# Designing a nanobody against an acyl carrier protein

The target is an acyl carrier protein from Sphingomonadales.

Target sequence: MTDIEQRVLALFHELFQDQGIELNADFYDLGGDSNMAVTFGLMLEDEFRIEIPLDLLEEVTSAAGLAAWIADMKGGQCAA

Starting nanobody, numbered sequentially along the chain: EVQLVESGGGLVQAGGSLRLSCVASGIDSDRFVIAWYRQPPGNERDWVATIGSGRTAYADSVKGRFTVSRDNAKNTLYLQMNSLEPEDTATYYCWDVFRNIWGQGTLVTVSS

The two are predicted to dock like this:
């Protein structure tokens, strides 16, 4: 599990208060809704210091998927 | 111990303004995401706004009317509510998302 994956998963654990959530769990199957998704996007921004589209969770719904998106975004932002 | 206390609620006429405060105590890190929710009488809690370290997001029903601001020196978050409507009548809560702590709420009543 990558560093980014571990950090996103930790945010899932904090938001849902459930340490048993696994990397591929679906945000909405866990009880999330569109308003929580906006708040979670801001949690991701605080953690990773990048802009997270607030509608990203409509399409990318797992810690694994979000971590992949973040890794791709950081590669694009950090490329010199 | 981390605590959040809301204040500033009251009775206001439609079209009026009110500023709510959310005072945080016992905070021991710089991780910061705070949400405002409201609970209209007889209804479920509705999301109002969330402020993070970089920006703030608002519910469509309050955009352009409500503004969140932060005073780090006082550990205080403000919700400025303008152009109030009777539908804004609710108990308003702040929620520290990372710490999973809610305030006790402050009642706002908007009369027509």
């Amino acid at each position: 599990m990558t560093d980014i994956e571990q950090r996103v998963l930790a945010l899932f654990h904090e938001l849902f208060q459930d340490q048993g959530i696994e990397l591929n769990a679906d945000f909405y199957d866990l009880g999330g809704d569109s308003n929580m998704a906006v708040t979670f996007g801001l949690m991701l921004e605080d953690e990773f210091r990048i802009e997270i589209p607030l509608d990203l969770l409509e399409e990318v719904t797992s810690a694994a998927g979000l971590a992949a998106w973040i890794a791709d975004m950081k590669g694009g932002q950090c490329a010199a | 111990e981390v605590q959040l206390v809301e204040s500033g609620g009251g009775l206001v006429q439609a079209g009026g303004s009110l500023r709510l405060s959310c005072v945080a105590s016992g905070i021991d890190s710089d991780r910061f995401v705070i949400a405002w929710y409201r609970q209209p009488p007889g209804n479920e809690r509705d999301w109002v706004a969330t402020i993070g370290s970089g920006r703030t997001a608002y519910a469509d029903s309050v955009k352009g009317r409500f503004t969140v601001s932060r005073d780090n020196a006082k550990n205080t978050l403000y919700l400025q509510m303008n152009s109030l409507e009777p539908e804004d009548t609710a108990t308003y809560y702040c929620w520290d998302v990372f710490r999973n702590i809610w305030g006790q709420g402050t009642l706002v009543t908007v009369s027509s």

All structures and binding effects here come from computation rather than measurement.

## Trial 1: I51V and R55F

Both edits fall in the binder's CDR2. Ile51 has no consistent contact with the target. Arg55 lies against target Leu42 and Leu54, forms salt bridges with Glu45 and Glu51, and hydrogen-bonds to the backbone of Ile52.

Following these edits, the binder is predicted to bind much more weakly, so the starting design remains the baseline. The variant cannot be placed reliably on the target. Phenylalanine offers neither charge nor a hydrogen-bond donor, a plausible cause, although I51V may contribute.

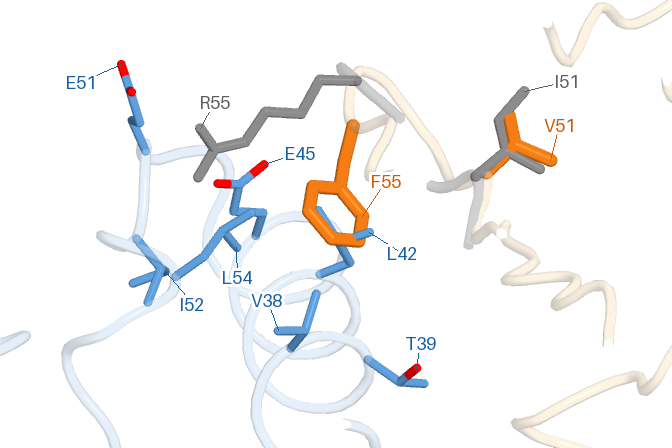
R55F and I51V laid onto the earlier pose near target Leu42, Glu45 and Glu51, with old side chains gray, new ones orange and target residues blue. Each close-up shows one of several predicted models, with close polar atoms joined by dashes; the description keeps to bonds found in a majority of the models.

## Trial 2: R31H and F32K

In CDR1, Arg31 forms a salt bridge with target Glu14, while Phe32 only grazes target Asp46.

As far as predicted binding goes, the pair is detrimental and is dropped. His31 and Lys32 each just brush Asp46. Losing the Glu14 bridge probably matters, and the lysine makes no ion pair to replace it.

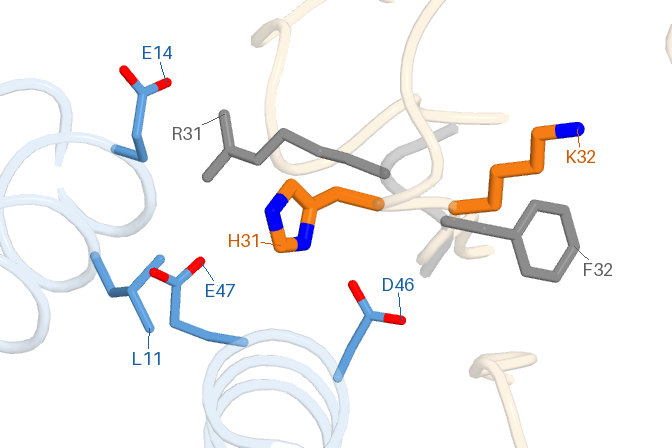
R31H and F32K with target Glu14, Asp46 and Glu47.

## Trial 3: R55Y

This edit replaces only Arg55, the binder's link to target Glu45, Glu51, the Ile52 backbone and the neighboring leucines.

There is reason to expect that R55Y makes binding much weaker, and the baseline stands. No dependable binding arrangement emerges. A hydroxyl on a rigid, neutral ring apparently cannot substitute for arginine's flexible, charged side chain.

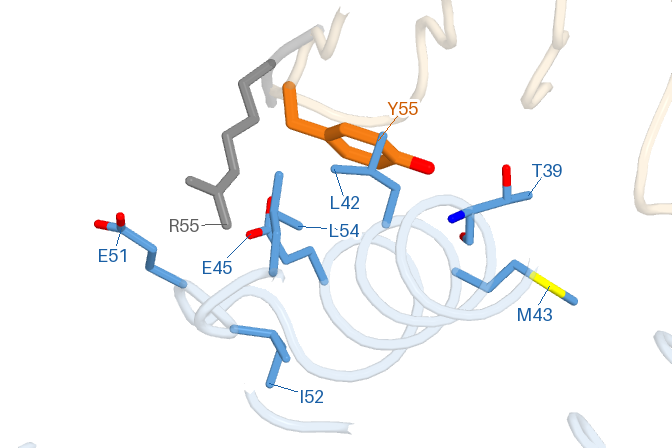
R55Y laid onto the earlier pose near target Leu42, Glu45, Glu51 and Ile52.

## Trial 4: A57I

Ala57, in CDR2, makes only glancing contact with target Val38, Leu42 and Leu54.

With A57I, the binder is predicted to bind more strongly, and this variant becomes the baseline. Ile57 rests against Val38 and Leu54, and binder Val33 gains contact with Leu42. The larger aliphatic side chain likely covers a hydrophobic patch that alanine's methyl group can hardly reach.

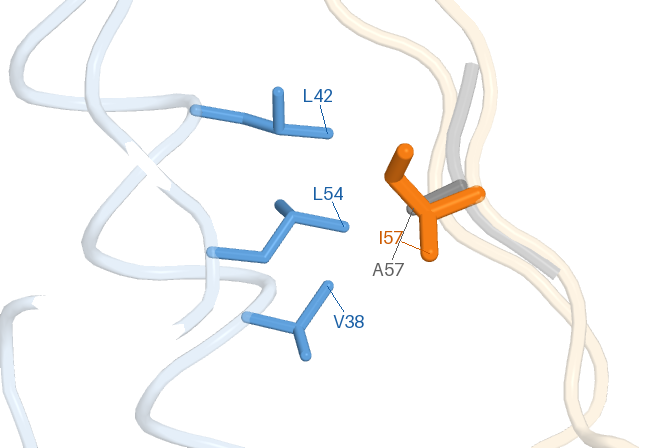
A57I with target Val38, Leu42 and Leu54.

## Trial 5: F32A and F98Y

In this baseline, the backbone of binder Phe32 hydrogen-bonds to target Asp46. Phe98, in CDR3, sits against target Leu11, Met43 and Asp46.

In terms of modelled binding, the combination is detrimental and is not kept. Ala32 preserves the backbone bond, while Tyr98 stays against Leu11 and Met43 and hydrogen-bonds to Asp46. These contacts do not explain the decline, and neither edit can be singled out from this trial.

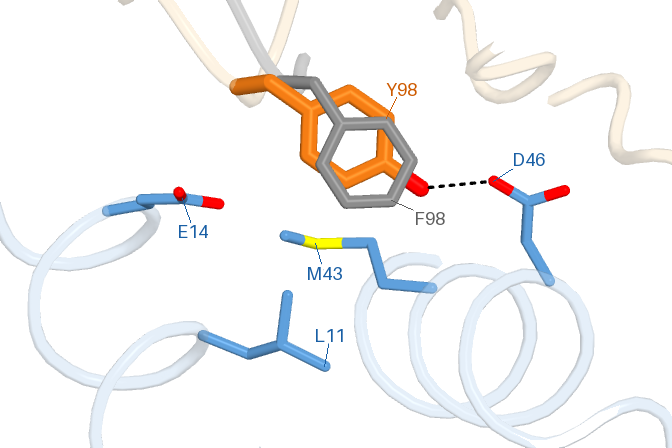
F98Y with target Leu11, Met43 and Asp46.

## Trial 6: R31N and N100F

Binder Arg31 pairs with target Glu14, and Asn100, in CDR3, lies against target Gln17.

These edits are expected to make binding far weaker, so both are discarded. Asn31 hydrogen-bonds to Asp46 instead of reaching Glu14, and Phe100 still meets Gln17. As in trial 2, a decline accompanies the loss of the salt bridge, which suggests that the bridge matters, though a second edit again clouds the comparison.

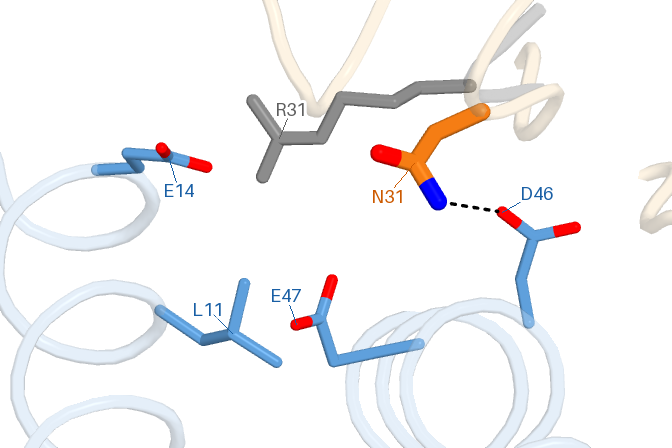
R31N with target Glu14, Asp46 and Glu47.

## Trial 7: V33M and F98L

Val33, in CDR1, touches target Leu42 and Met43. Binder Phe98 meets Met43 too, along with Leu11 and Asp46.

After these edits, predicted binding is much weaker, and the baseline is unchanged. The model finds no trustworthy placement for the variant. Both new residues are hydrophobic, so shape may be the problem: methionine could crowd the interface, or leucine could cover less than the ring does.

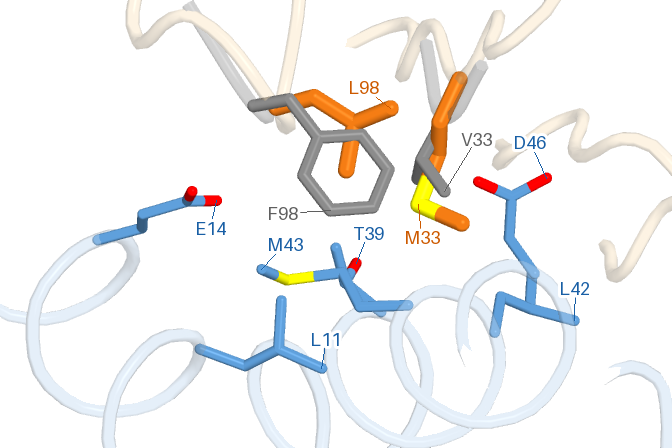
V33M and F98L with target Leu11, Leu42, Met43 and Asp46.

## Trial 8: D30E and T50N

Asp30, in CDR1, sits at the fringe of target Asp46 and Arg49. Thr50, in CDR2, hydrogen-bonds to target Thr39 and nestles against Thr39 and Leu42.

For computed binding, this pair is strongly detrimental and is set aside. Glu30 gains a salt bridge with Arg49. Asn50 keeps the hydrogen bond and the Leu42 contact but loses the close fit against Thr39, and binder Arg55 loses contact with Leu42. Poorer central packing may outweigh the new ion pair at the edge.

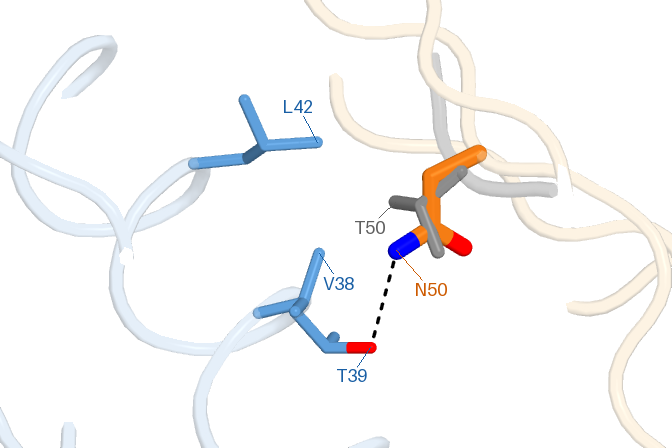
T50N with target Val38, Thr39 and Leu42.

## Trial 9: F32I

Binder Phe32 engages target Asp46 through a backbone hydrogen bond.

There is reason to expect that F32I weakens binding, so phenylalanine stays. Ile32 only skims Asp46, and the hydrogen bond is gone. Isoleucine branches right beside the backbone, which may shift the loop enough to break that bond.

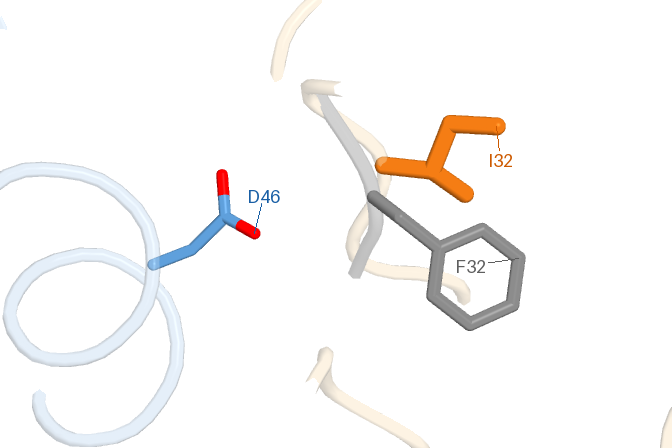
F32I with target Asp46.

## Trial 10: F98Y

This edit, now made alone, adds a hydroxyl to the binder ring that lies against target Leu11, Met43 and Asp46.

Following F98Y, the binder is predicted to bind more weakly, and the edit is not adopted. Tyr98 keeps the Leu11 and Met43 contacts and hydrogen-bonds to Asp46 and the Met43 backbone. Target Leu42 gains contact with binder Ile57 but loses it with Val33. In this setting, the new bonds may not repay the cost of stripping water from the polar groups.

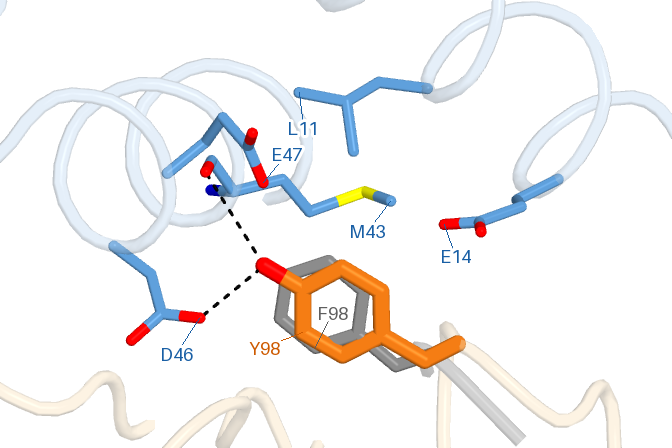
F98Y with target Leu11, Met43 and Asp46.

## Trial 11: R55H

Binder Arg55 runs along target Leu42, Glu51 and Leu54, pairs with Glu45 and Glu51, and bonds to the Ile52 backbone.

As far as predicted binding goes, R55H is detrimental, and arginine is retained. His55 keeps only the Leu42 contact. Shorter and mostly uncharged at neutral pH, histidine seems unable to engage the acidic pair.

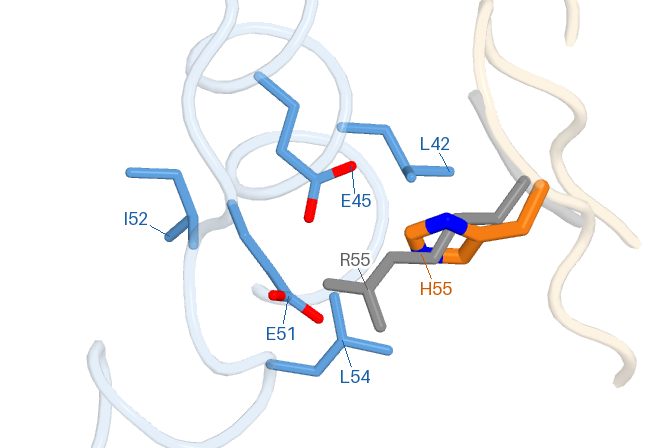
R55H with target Leu42, Glu45, Glu51 and Ile52.

## Trial 12: R55T

Here a small polar residue replaces binder Arg55, which spans target Leu42, Glu45, Glu51, Ile52 and Leu54.

The expectation is that R55T makes binding much weaker, leaving the baseline in place. Thr55 touches Leu42 and hydrogen-bonds to Glu45, but reaches none of the others. A neutral hydrogen bond appears to be a poor exchange for arginine's charge and reach.

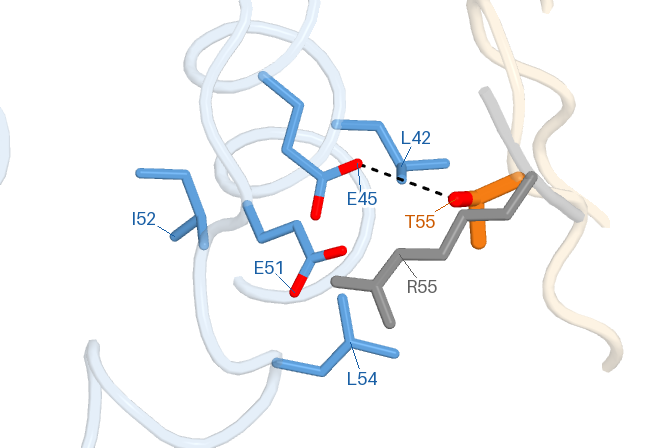
R55T with target Leu42, Glu45, Glu51 and Leu54.

## Trial 13: V97P and F98Y

In CDR3, Val97 rests on target Thr39 and Met43, next to Phe98 on target Leu11, Met43 and Asp46.

With both edits, the binder is predicted to bind more strongly, and they join Ile57 in the baseline. Pro97 keeps valine's partners, and Tyr98 lies against Leu11 and Met43 without bonding to Asp46. Elsewhere, binder Phe32 settles against Asp46, Ile57 against Leu42, and Trp95 against Leu15. Since F98Y alone is unfavorable, the gain seems to need proline, whose restricted backbone may hold CDR3 in a better-fitting shape.

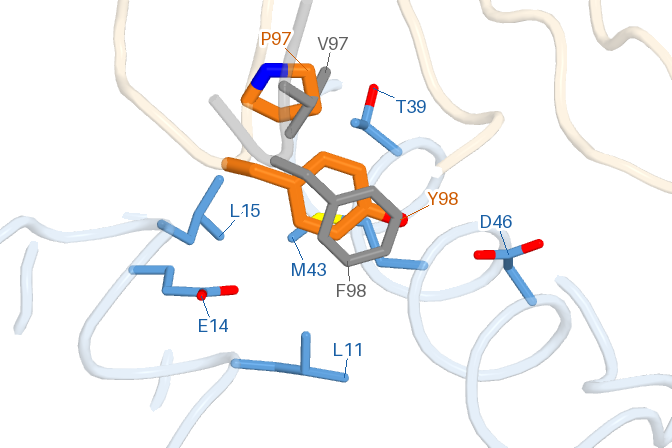
V97P and F98Y with target Leu11, Leu15, Thr39 and Met43.

## Trial 14: P97Y and Y98V

Binder Pro97 contacts target Thr39 and Met43, while Tyr98 covers target Leu11 and Met43.

For modelled binding, these edits are highly detrimental, and neither is kept. Tyr97 takes over Leu11 and Met43, contacts Asp46, and hydrogen-bonds to Asp46 and the Met43 backbone, while Val98 hardly reaches Asp46. Binder Phe32 loses its hold on Asp46, and Arg31 leaves Glu14 for Asp46 and Glu47, close to the like charge of target Arg49. Moving the ring along the loop appears to pull the interface out of register.

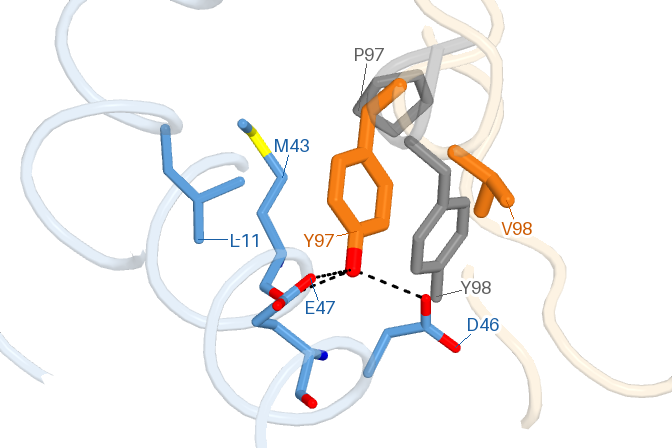
P97Y and Y98V, with the old binder laid onto the new pose, near target Leu11, Met43 and Asp46.

## Trial 15: F32L

Binder Phe32 now leans against target Asp46.

There is reason to expect that F32L leaves binding about as strong as before, and the baseline does not change. Leu32 makes only a faint contact with Asp46, suggesting that the ring's packing against this acidic residue is worth little.

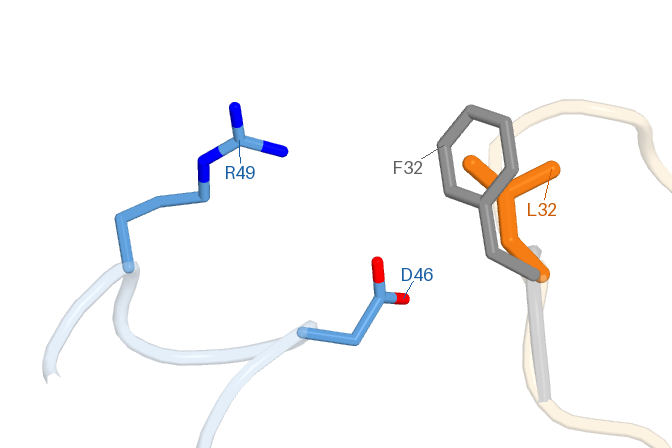
F32L with target Asp46 and Arg49.

## Trial 16: D28T and F32A

Both edits are in CDR1, where Asp28 has no lasting target contact and Phe32 lies against target Asp46.

Following these edits, predicted binding is stronger, and both enter the baseline. Thr28 also stays clear of the target. Ala32 makes a backbone hydrogen bond to Asp46, and binder Ser53 fits closely against that same residue. A smaller side chain may let the loops approach, or removing a negative charge may help near an acidic target. The trial does not separate these possibilities.

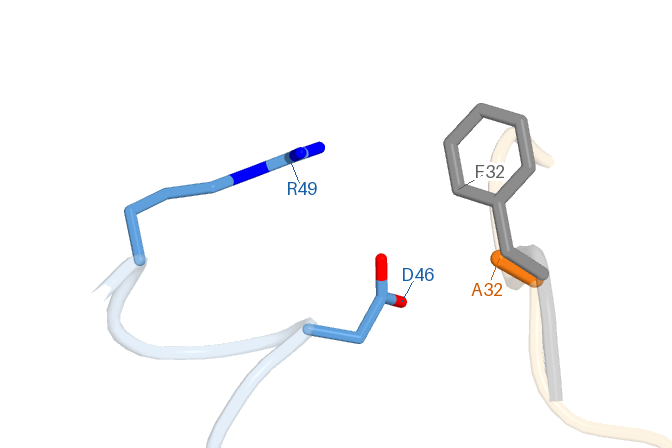
F32A with target Asp46 and Arg49.

## Trial 17: T50N and R55K

Binder Thr50 hydrogen-bonds to target Thr39 and fits against Thr39 and Leu42. Binder Arg55 pairs with Glu45, bonds to the Ile52 backbone, and lies along Leu42, Glu51 and Leu54.

As far as computed binding goes, the pair is very detrimental and is dropped. Asn50 again keeps its hydrogen bond and Leu42 contact but loses the fit against Thr39. Lys55 retains only Leu42 and the Glu45 bridge, and binder Trp47 loses contact with Val38. Charge alone may not replace arginine's broad guanidinium group, although T50N could account for much of the loss.

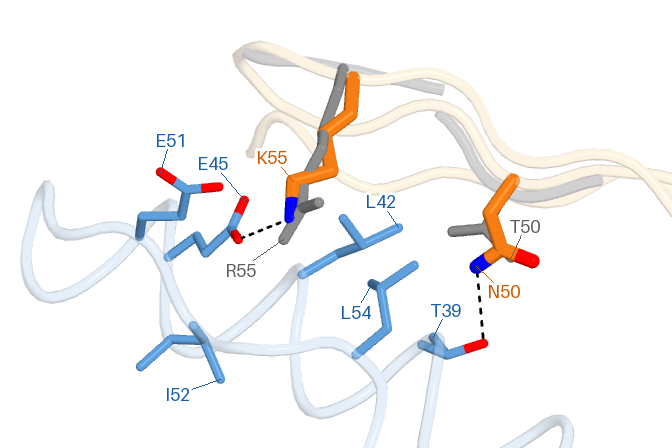
T50N and R55K with target Thr39, Leu42, Glu45 and Ile52.

## Trial 18: Y98D and R99T

Binder Tyr98 covers target Leu11 and Met43 and hydrogen-bonds through its backbone to Gln17. Its CDR3 neighbor Arg99 only brushes Gln17.

These edits are expected to weaken binding greatly, so the baseline holds. Thr99 remains marginal, while Asp98 gives up the ring's contacts and sits near target Glu14. An uncovered hydrophobic patch and repulsion between like charges are likely causes, perhaps compounded by losing the charge of Arg99.

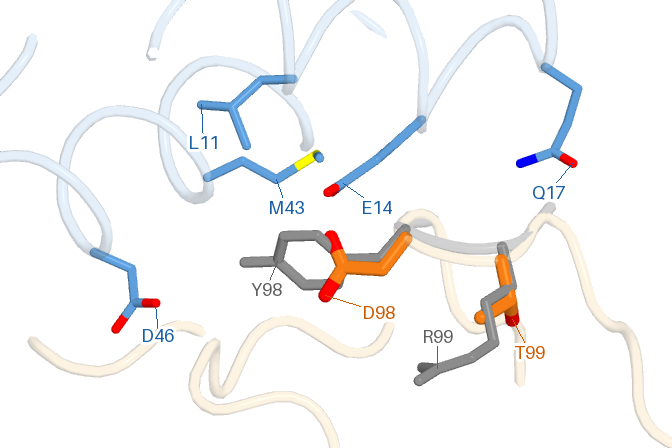
Y98D and R99T with target Leu11, Glu14, Gln17 and Met43.

## Trial 19: P97V

This edit restores the starting valine in place of binder Pro97, which rests on target Thr39 and Met43.

Following P97V, the binder is predicted to bind much more weakly, and proline stays. Val97 touches the same residues, yet binder Ala32 loses its backbone bond to Asp46. This isolates proline's value in the present design and suggests that it acts through loop shape, with effects reaching CDR1.

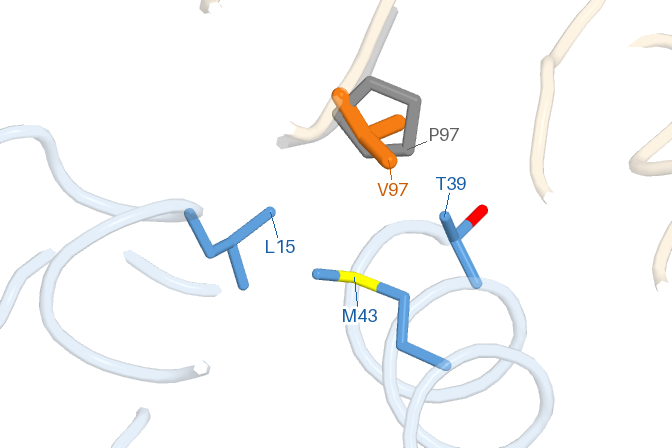
P97V with target Leu15, Thr39 and Met43.

## The final design

The best design comes from trial 16 and carries D28T, F32A, A57I, V97P and F98Y. It is predicted to bind far more strongly than the starting nanobody, and its interface is modelled with confidence.

Final sequence: EVQLVESGGGLVQAGGSLRLSCVASGITSDRAVIAWYRQPPGNERDWVATIGSGRTIYADSVKGRFTVSRDNAKNTLYLQMNSLEPEDTATYYCWDPYRNIWGQGTLVTVSS

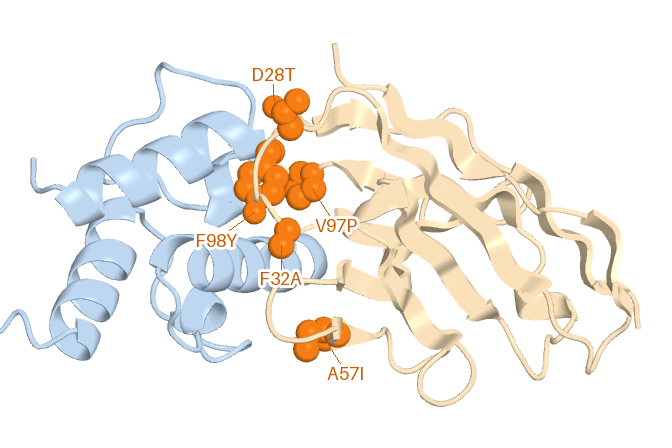
The whole final complex, with the target pale blue, the binder pale orange and side chains that differ from the start as orange spheres.

## What this target wants from a binder

The predictions favor close-fitting nonpolar side chains over the target's helical surface. Binder Ile57 covers Val38, Leu42 and Leu54, and Val33 meets Leu42 and Met43. Pro97 sits on Thr39 and Met43, with an aromatic ring at 98 over Leu11 and Met43; tyrosine there is favored only alongside the proline. Binder Thr50 offers both a hydrogen bond and a snug fit to Thr39. Binder Trp47 and Trp95 also line this surface, though neither is varied.

Around that core, the predictions favor arginine at binder position 55, reaching Glu45, Glu51 and the Ile52 backbone, and probably at 31, facing Glu14. Target Asp46 accepts hydrogen bonds from binder Ser53 and the backbone of position 32, where alanine suffices in the company of Thr28.

The predictions argue against replacing Arg55, putting isoleucine at 32 or returning to valine at 97. With less certainty, because the edits come in pairs, they also disfavor asparagine at 50 and a nonaromatic residue at 98, especially an acidic one. A new hydrogen bond or salt bridge does not by itself improve predicted binding, which appears to depend more on preserving the fit of the whole interface.